Side chains at the interface of a minibinder and ThiS

The target is ThiS, a bacterial thiamine biosynthesis protein: MHVIVNGTCHEFDTNTNLQQLLEWLKIAKGRIAIELNGEIVPKSQFYQQQLNSGDKIEIVQAIGGG

The starting design is an 82-residue minibinder: SAADRAEARRLYRQVFRLIAYMMDAPGPEGPEHAARARRLFRAFRAAGTIEEKRRLHRESERASRAHSRSAERWYREQRRRQ

Here is the predicted structure of the unmutated complex.
């Protein structure tokens, strides 16, 4: 399936959730904010959020120490 | 204008960073902070002018600070009650 991540198209296997996408992109840790199709997705729901072809995802990451 | 669009994208990322943590706010006030975050985010996306987006960014800063104070108070209370 094809999803748009920060404006760039990526291909993933079907049956991929949001947490798996973040792990594949190697951004699964730290302070992450996710918008899926115009809605904020809370971090507590990343494992439950299945992805579909055509999904538009915005990822905003706070990189660095705190 | 192109300048306004660029500023809007910068503000979007700043607002998003400020309010995303409110979505998982701890304690009994958590759902209220999450609802406020969703309203601010939706209002920001719907705003038709750069001036409205700037105002919503300032509001998001205030909301984020209120959330931080609420979370600190909650965690401090949990430590005391152990």
């Amino acid at each position: 399936m094809h999803v748009i991540v920060n404006g760039t198209c990526h291909e993933f296997d079907t049956n991929t959730n949001l947490q798996q996408l973040l792990e594949w992109l190697k951004i699964a840790k730290g302070r992450i904010a996710i918008e899926l199709n115009g809605e904020i997705v809370p971090k507590s729901q990343f494992y439950q959020q299945q992805l579909n072809s055509g999904d538009k995802i915005e990822i905003v990451q706070a990189i660095g120490g705190g | 204008s192109a300048a306004d669009r660029a500023e809007a994208r910068r503000l979007y990322r700043q607002v998003f960073r400020l309010i995303a943590y409110m979505m998982d706010a701890p304690g009994p006030e958590g759902p209220e902070h999450a609802a406020r975050a969703r309203r601010l985010f939706r209002a920001f996306r719907a705003a038709g002018t750069i001036e409205e987006k700037r105002r919503l960014h300032r509001e998001s800063e205030r909301a984020s600070r209120a959330h931080s104070r609420s979370a600190e108070r909650w965690y401090r209370e949990q430590r005391r009650r152990q």

The site on ThiS has a nonpolar middle made of Ala33, Ile40 and Val60. Around it lie the acidic Glu35 and Glu39, the basic Arg31, and a stretch where Pro42 leads into a helix at Lys43 and Ser44. The binder lays its first helix across this surface, while its second helix meets Glu35, Glu39 and Ile40.

Nothing here is measured: all structures and effects on binding are computed. Each variant is made from the running best and ranked against it.

The first variant puts leucine in place of Arg17, on the binder's first helix, and is predicted to boost binding greatly. The arginine only grazes the target's Val60 and Gln61. Leucine settles against both and against Ala62, and makes a backbone hydrogen bond to the target's Arg31. The binder's Arg13 also gains a hydrogen bond to the Gln61 backbone, and its Asp24 rests against Ser44. A compact nonpolar side chain seems to suit this patch. Leu17 is carried forward.

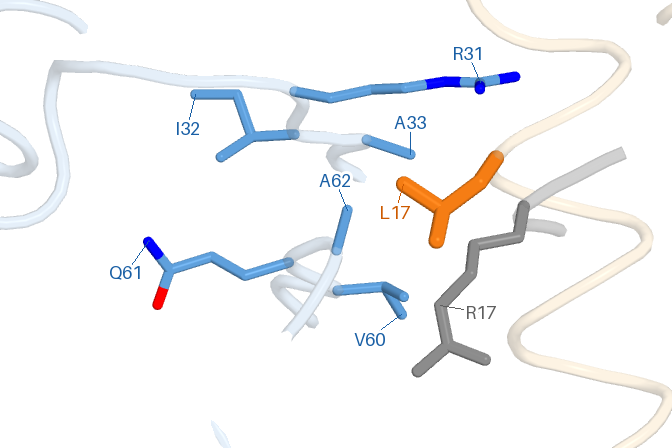
Leucine (orange) in place of Arg17 (gray), with target residues including Arg31, Val60, Gln61 and Ala62 in blue. The close-ups each come from a single predicted structure, whose polar contacts are dashed; the text follows the consensus of the predictions, so the two can differ.

Introducing glutamine in place of Leu17 and lysine in place of Tyr21 lowers predicted affinity. Glutamine still touches the target's Val60 and Ala62, but trades the bond to Arg31 for one to the Gln61 backbone. Tyr21 leans on Arg31 and hydrogen-bonds to the target's Ile32 backbone, whereas lysine brings a like charge close to Arg31. Either mutation could be responsible.

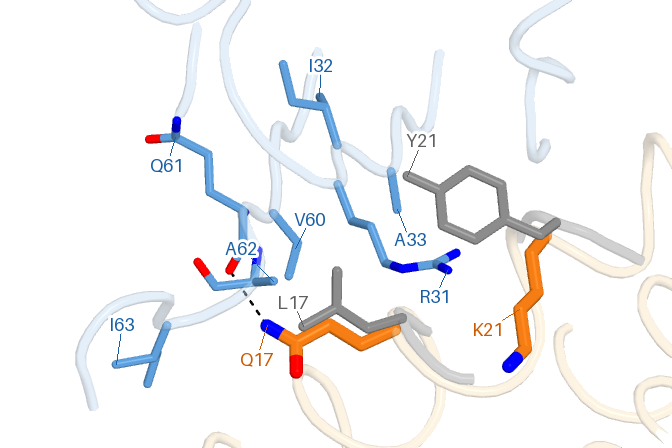
Glutamine in place of Leu17 and lysine in place of Tyr21, near the target's Arg31, Ile32, Val60 and Gln61.

The variant with phenylalanine in place of Arg13 and glutamine in place of Asp24 is modelled as a far worse binder than the running best. It has no reliable bound structure, so only the old contacts can be read. Arg13 lies against the target's Val60 and bonds to Gln61, while Asp24 hydrogen-bonds to Ser44 and to the backbone of Lys43 and Ser44.

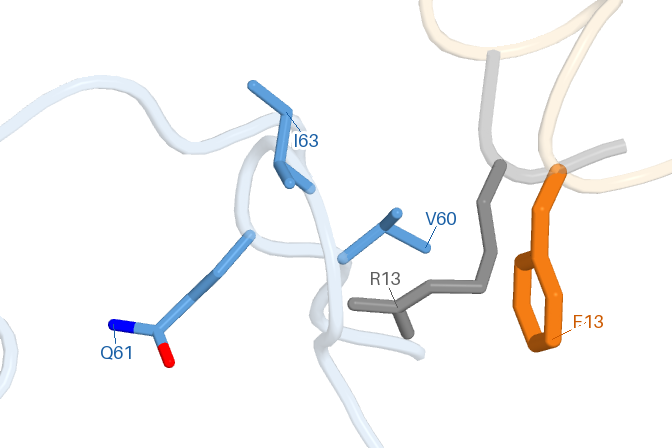
Phenylalanine in place of Arg13, beside the target's Val60, Gln61 and Ile63.

Against the running best, tyrosine in place of Leu18 with histidine in place of Asp24 is predicted to leave a much poorer binder. Again its placement is uncertain. Leu18 hardly reaches the target's Arg31, so losing the hydrogen bonds of Asp24 is the likelier cause, though this pair cannot show it.

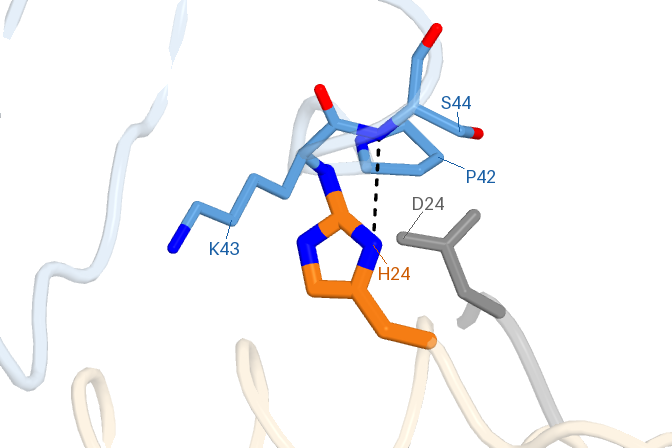
Histidine in place of Asp24, beside the target's Pro42, Lys43 and Ser44.

With glycine in place of Arg13 and tyrosine in place of Arg45, the modelled complex seems more loosely bound. Glycine loses the bond to the target's Gln61 and most of the contact with Val60, and it generally destabilizes helices. On the second helix, tyrosine turns a salt bridge with the target's Glu35 into a hydrogen bond. Both losses may count.

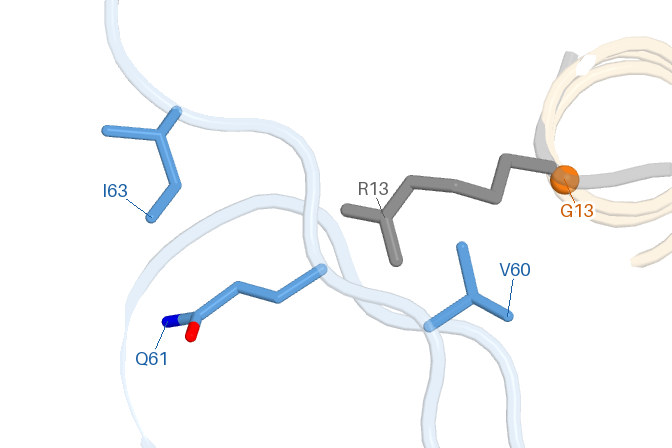
Glycine in place of Arg13, with the target's Val60, Gln61 and Ile63.

Next come aspartate in place of Leu17 and phenylalanine in place of Tyr21, and the computed verdict is strongly destabilizing for binding. Aspartate forms a salt bridge with the target's Arg31 but gives up the packing against Val60, Gln61 and Ala62. Phenylalanine stays on Arg31 without a hydroxyl to offer Ile32, and the binder's Ala20 loses touch with Ala33. The new charge pair apparently cannot repay all this.

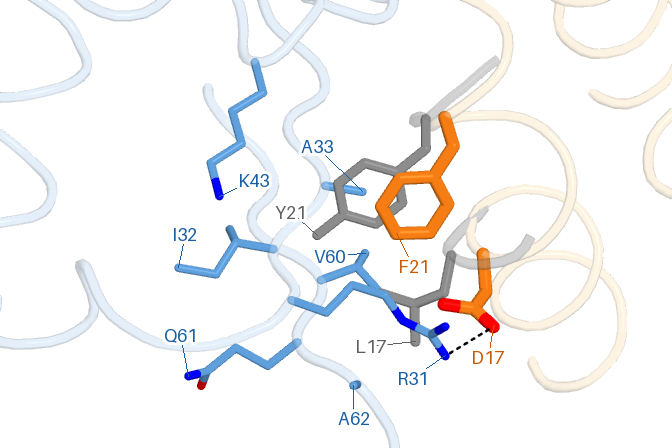
Aspartate in place of Leu17 and phenylalanine in place of Tyr21, near the target's Arg31, Ala33 and Val60.

In the prediction, tryptophan in place of Tyr21 appears to compromise binding. The larger ring still rests on the target's Arg31, but the hydrogen bond to the Ile32 backbone is gone. The cost may come from fitting extra bulk beside the target's loop with no bond in return.

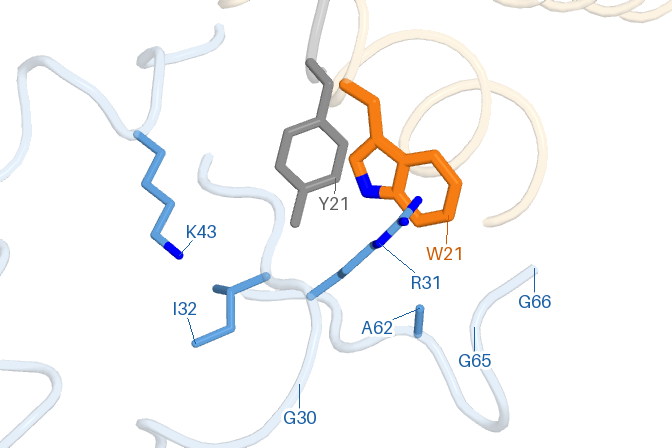
Tryptophan in place of Tyr21, near the target's Gly30, Arg31 and Ile32.

Putting leucine in place of Ala20 sharply lowers the expected affinity. Alanine's methyl group sits directly against the target's Ala33, and with leucine no dependable binding arrangement emerges. There is probably too little room here for a large side chain.

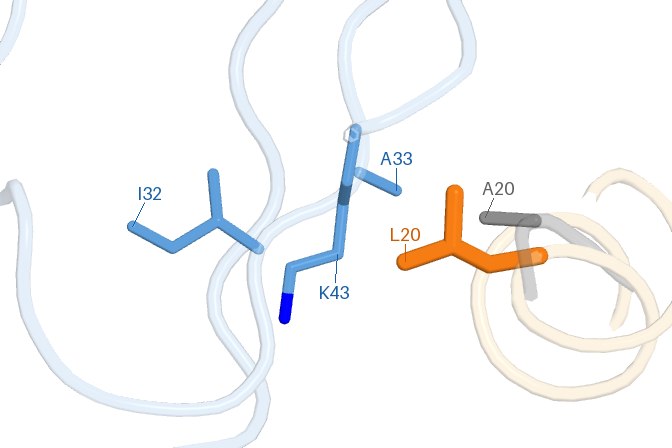
Leucine in place of Ala20, with the target's Ile32, Ala33 and Lys43.

The variant with serine in place of Phe41 is a worse predicted binder than the running best. From the second helix, the phenylalanine ring covers the target's Glu35 and Ile40. Serine reaches only Ile40 and, being small and polar, presumably buries less of that surface.

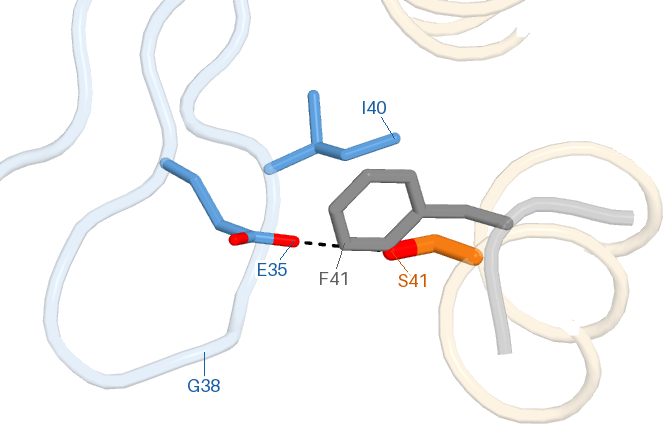
Serine in place of Phe41, with the target's Glu35, Gly38 and Ile40.

Tyrosine in place of Asp24 is predicted to make a far poorer binder. The variant cannot be placed on the target with confidence, and this time position 24 changes alone. A short, negative side chain suits the exposed backbone NH groups at the start of a helix, as at the target's Lys43 and Ser44. That could explain why the glutamine, histidine and tyrosine variants all fare so badly.

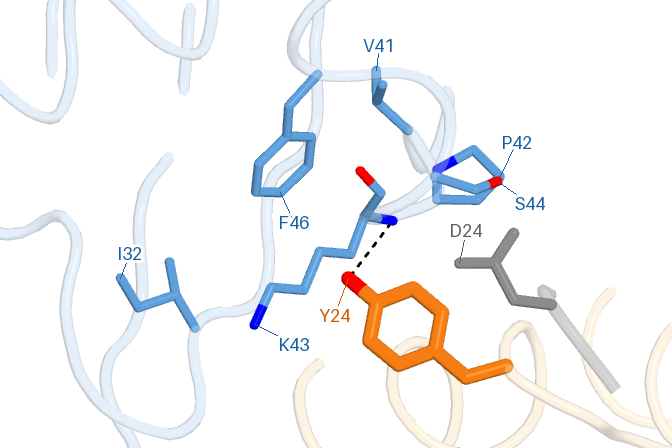
Tyrosine in place of Asp24, near the target's Pro42, Lys43 and Ser44.

With methionine in place of Arg13 and glutamine in place of Tyr21, the computed complex seems about as tightly bound. Methionine keeps the contact with the target's Val60 without bonding to Gln61, and glutamine merely brushes Arg31. This suggests that neither original side chain is essential. The running best stays as it is.

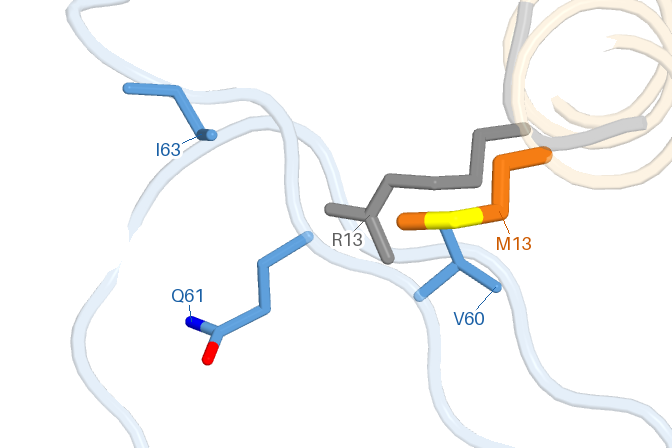
Methionine in place of Arg13, beside the target's Val60, Gln61 and Ile63.

For proline in place of Tyr12 and alanine in place of Ile19, the predicted verdict is roughly neutral. The hydrogen bond from position 12 to the target's Glu35 disappears, and position 19 scarcely reaches Ile40. The binder's Phe16 also leaves Ile40, Leu17 loses its bond to Arg31, and Tyr21 its packing there. The contacts do not explain why this costs so little. Neither mutation is kept.

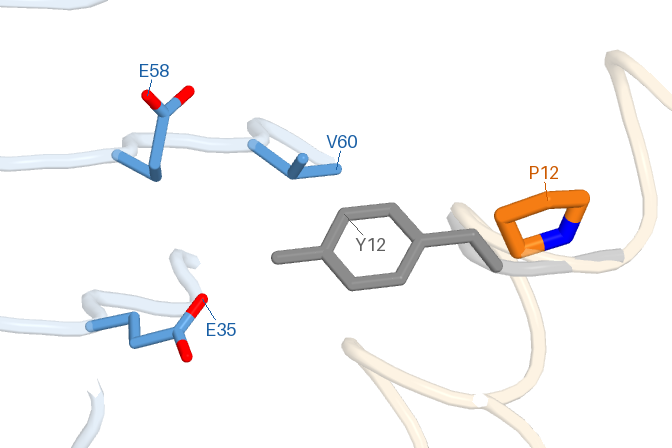
Proline in place of Tyr12, with the target's Glu35, Glu58 and Val60.

Glycine in place of Leu17 appears to weaken modelled binding. Glycine only skims the target's Gln61 and Ile63, and the binder's Arg13 loses its bond to the Gln61 backbone. This supports the idea that position 17 needs nonpolar bulk against Val60 and Ala62.

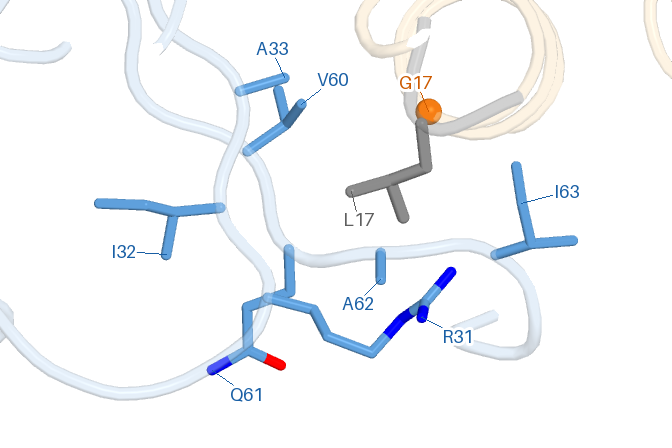
Glycine in place of Leu17, near the target's Val60, Gln61, Ala62 and Ile63.

Introducing arginine in place of Phe16 raises predicted affinity. The phenylalanine sits mid-site, against the target's Ala33, Ile34, Glu35, Ile40 and Val60. Arginine keeps Ile40 and Val60 and forms a salt bridge with Glu35, although the binder's Met23 slips off Ile40. The gain may come from the charge pair, or from a flexible chain fitting better than a rigid ring. Arg16 joins Leu17 in the running best.

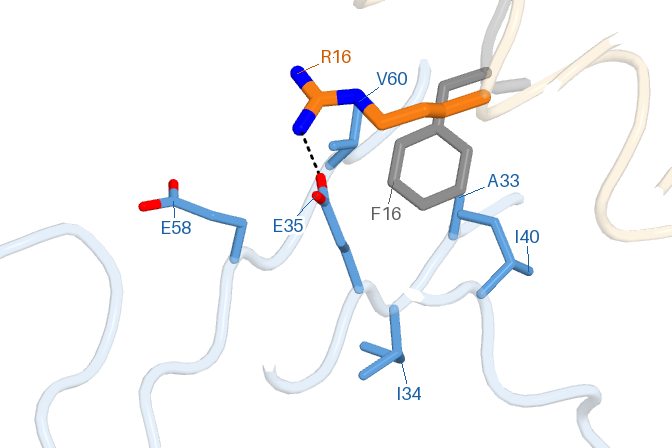
Arginine in place of Phe16, among the target's Ala33, Glu35, Ile40 and Val60.

The variant with glutamine in place of Met23 and lysine in place of Arg45 is expected to bind far worse than the new running best. Met23 rests on the target's Pro42, while Arg45 pairs with Glu35 and touches Gly38. Glutamine is more polar than methionine and lysine is shorter than arginine, but with no trustworthy structure and both changed together, the cause stays open.

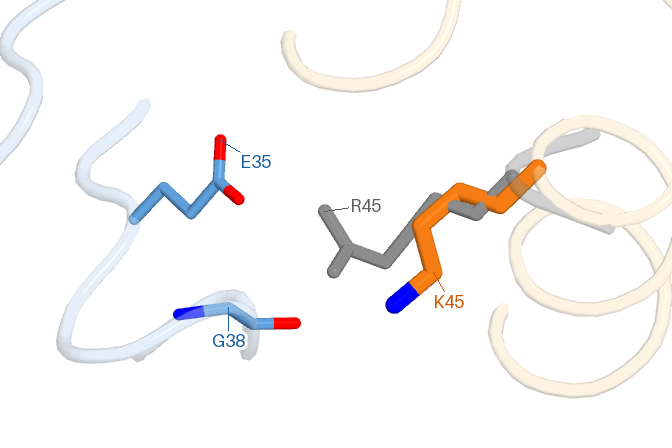
Lysine in place of Arg45, laid onto the earlier design's pose beside the target's Glu35 and Gly38.

Against the running best, leucine in place of Arg16 with proline in place of Tyr21 is predicted to give a better binder. Leucine drops the salt bridge with the target's Glu35 but covers Ala33 as well as Ile40 and Val60, and the binder's Met23 returns to Ile40. Proline gives up tyrosine's contact with Arg31 and makes no lasting one of its own, and Leu17 loses a contact with the target's Ile32. Leucine plausibly matches the nonpolar middle well, though the credit belongs to the pair. Both are kept.

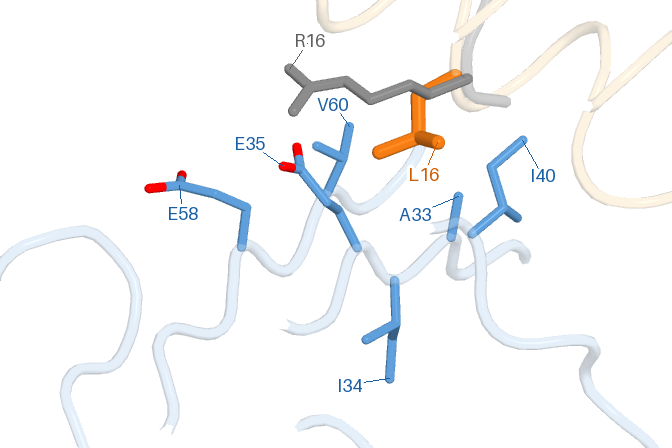
Leucine in place of Arg16, among the target's Ala33, Glu35, Ile40 and Val60.

The best design overall carries Leu16, Leu17 and Pro21, has a confidently modelled interface, and is predicted to bind far better than the start: SAADRAEARRLYRQVLLLIAPMMDAPGPEGPEHAARARRLFRAFRAAGTIEEKRRLHRESERASRAHSRSAERWYREQRRRQ

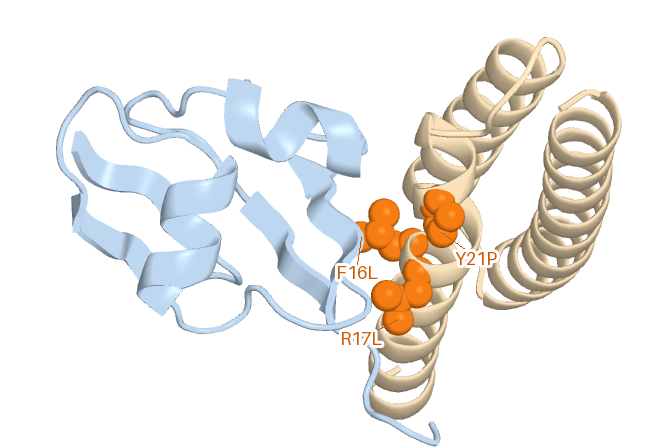
The final complex, with ThiS pale blue, the binder pale orange and the side chains that differ from the start as orange spheres.

For ThiS, the predictions favor a first helix that lays aliphatic side chains over the target's Ala33, Ile40, Val60 and Ala62. That means leucine at binder position 17, leucine or else arginine at 16, and a small alanine at 20. They also favor aspartate at 24, hydrogen-bonded to the target's Lys43 and Ser44, and a large nonpolar ring at 41. Keeping the binder's Met23 on Pro42 and its Arg45 paired with Glu35 looks prudent, though that evidence comes from double mutations. Positions 12, 13, 19 and 21 seem more forgiving in the combinations tried. The predictions argue against charge or glycine at 17, bulk at 20, tryptophan at 21, serine at 41, and replacing Asp24.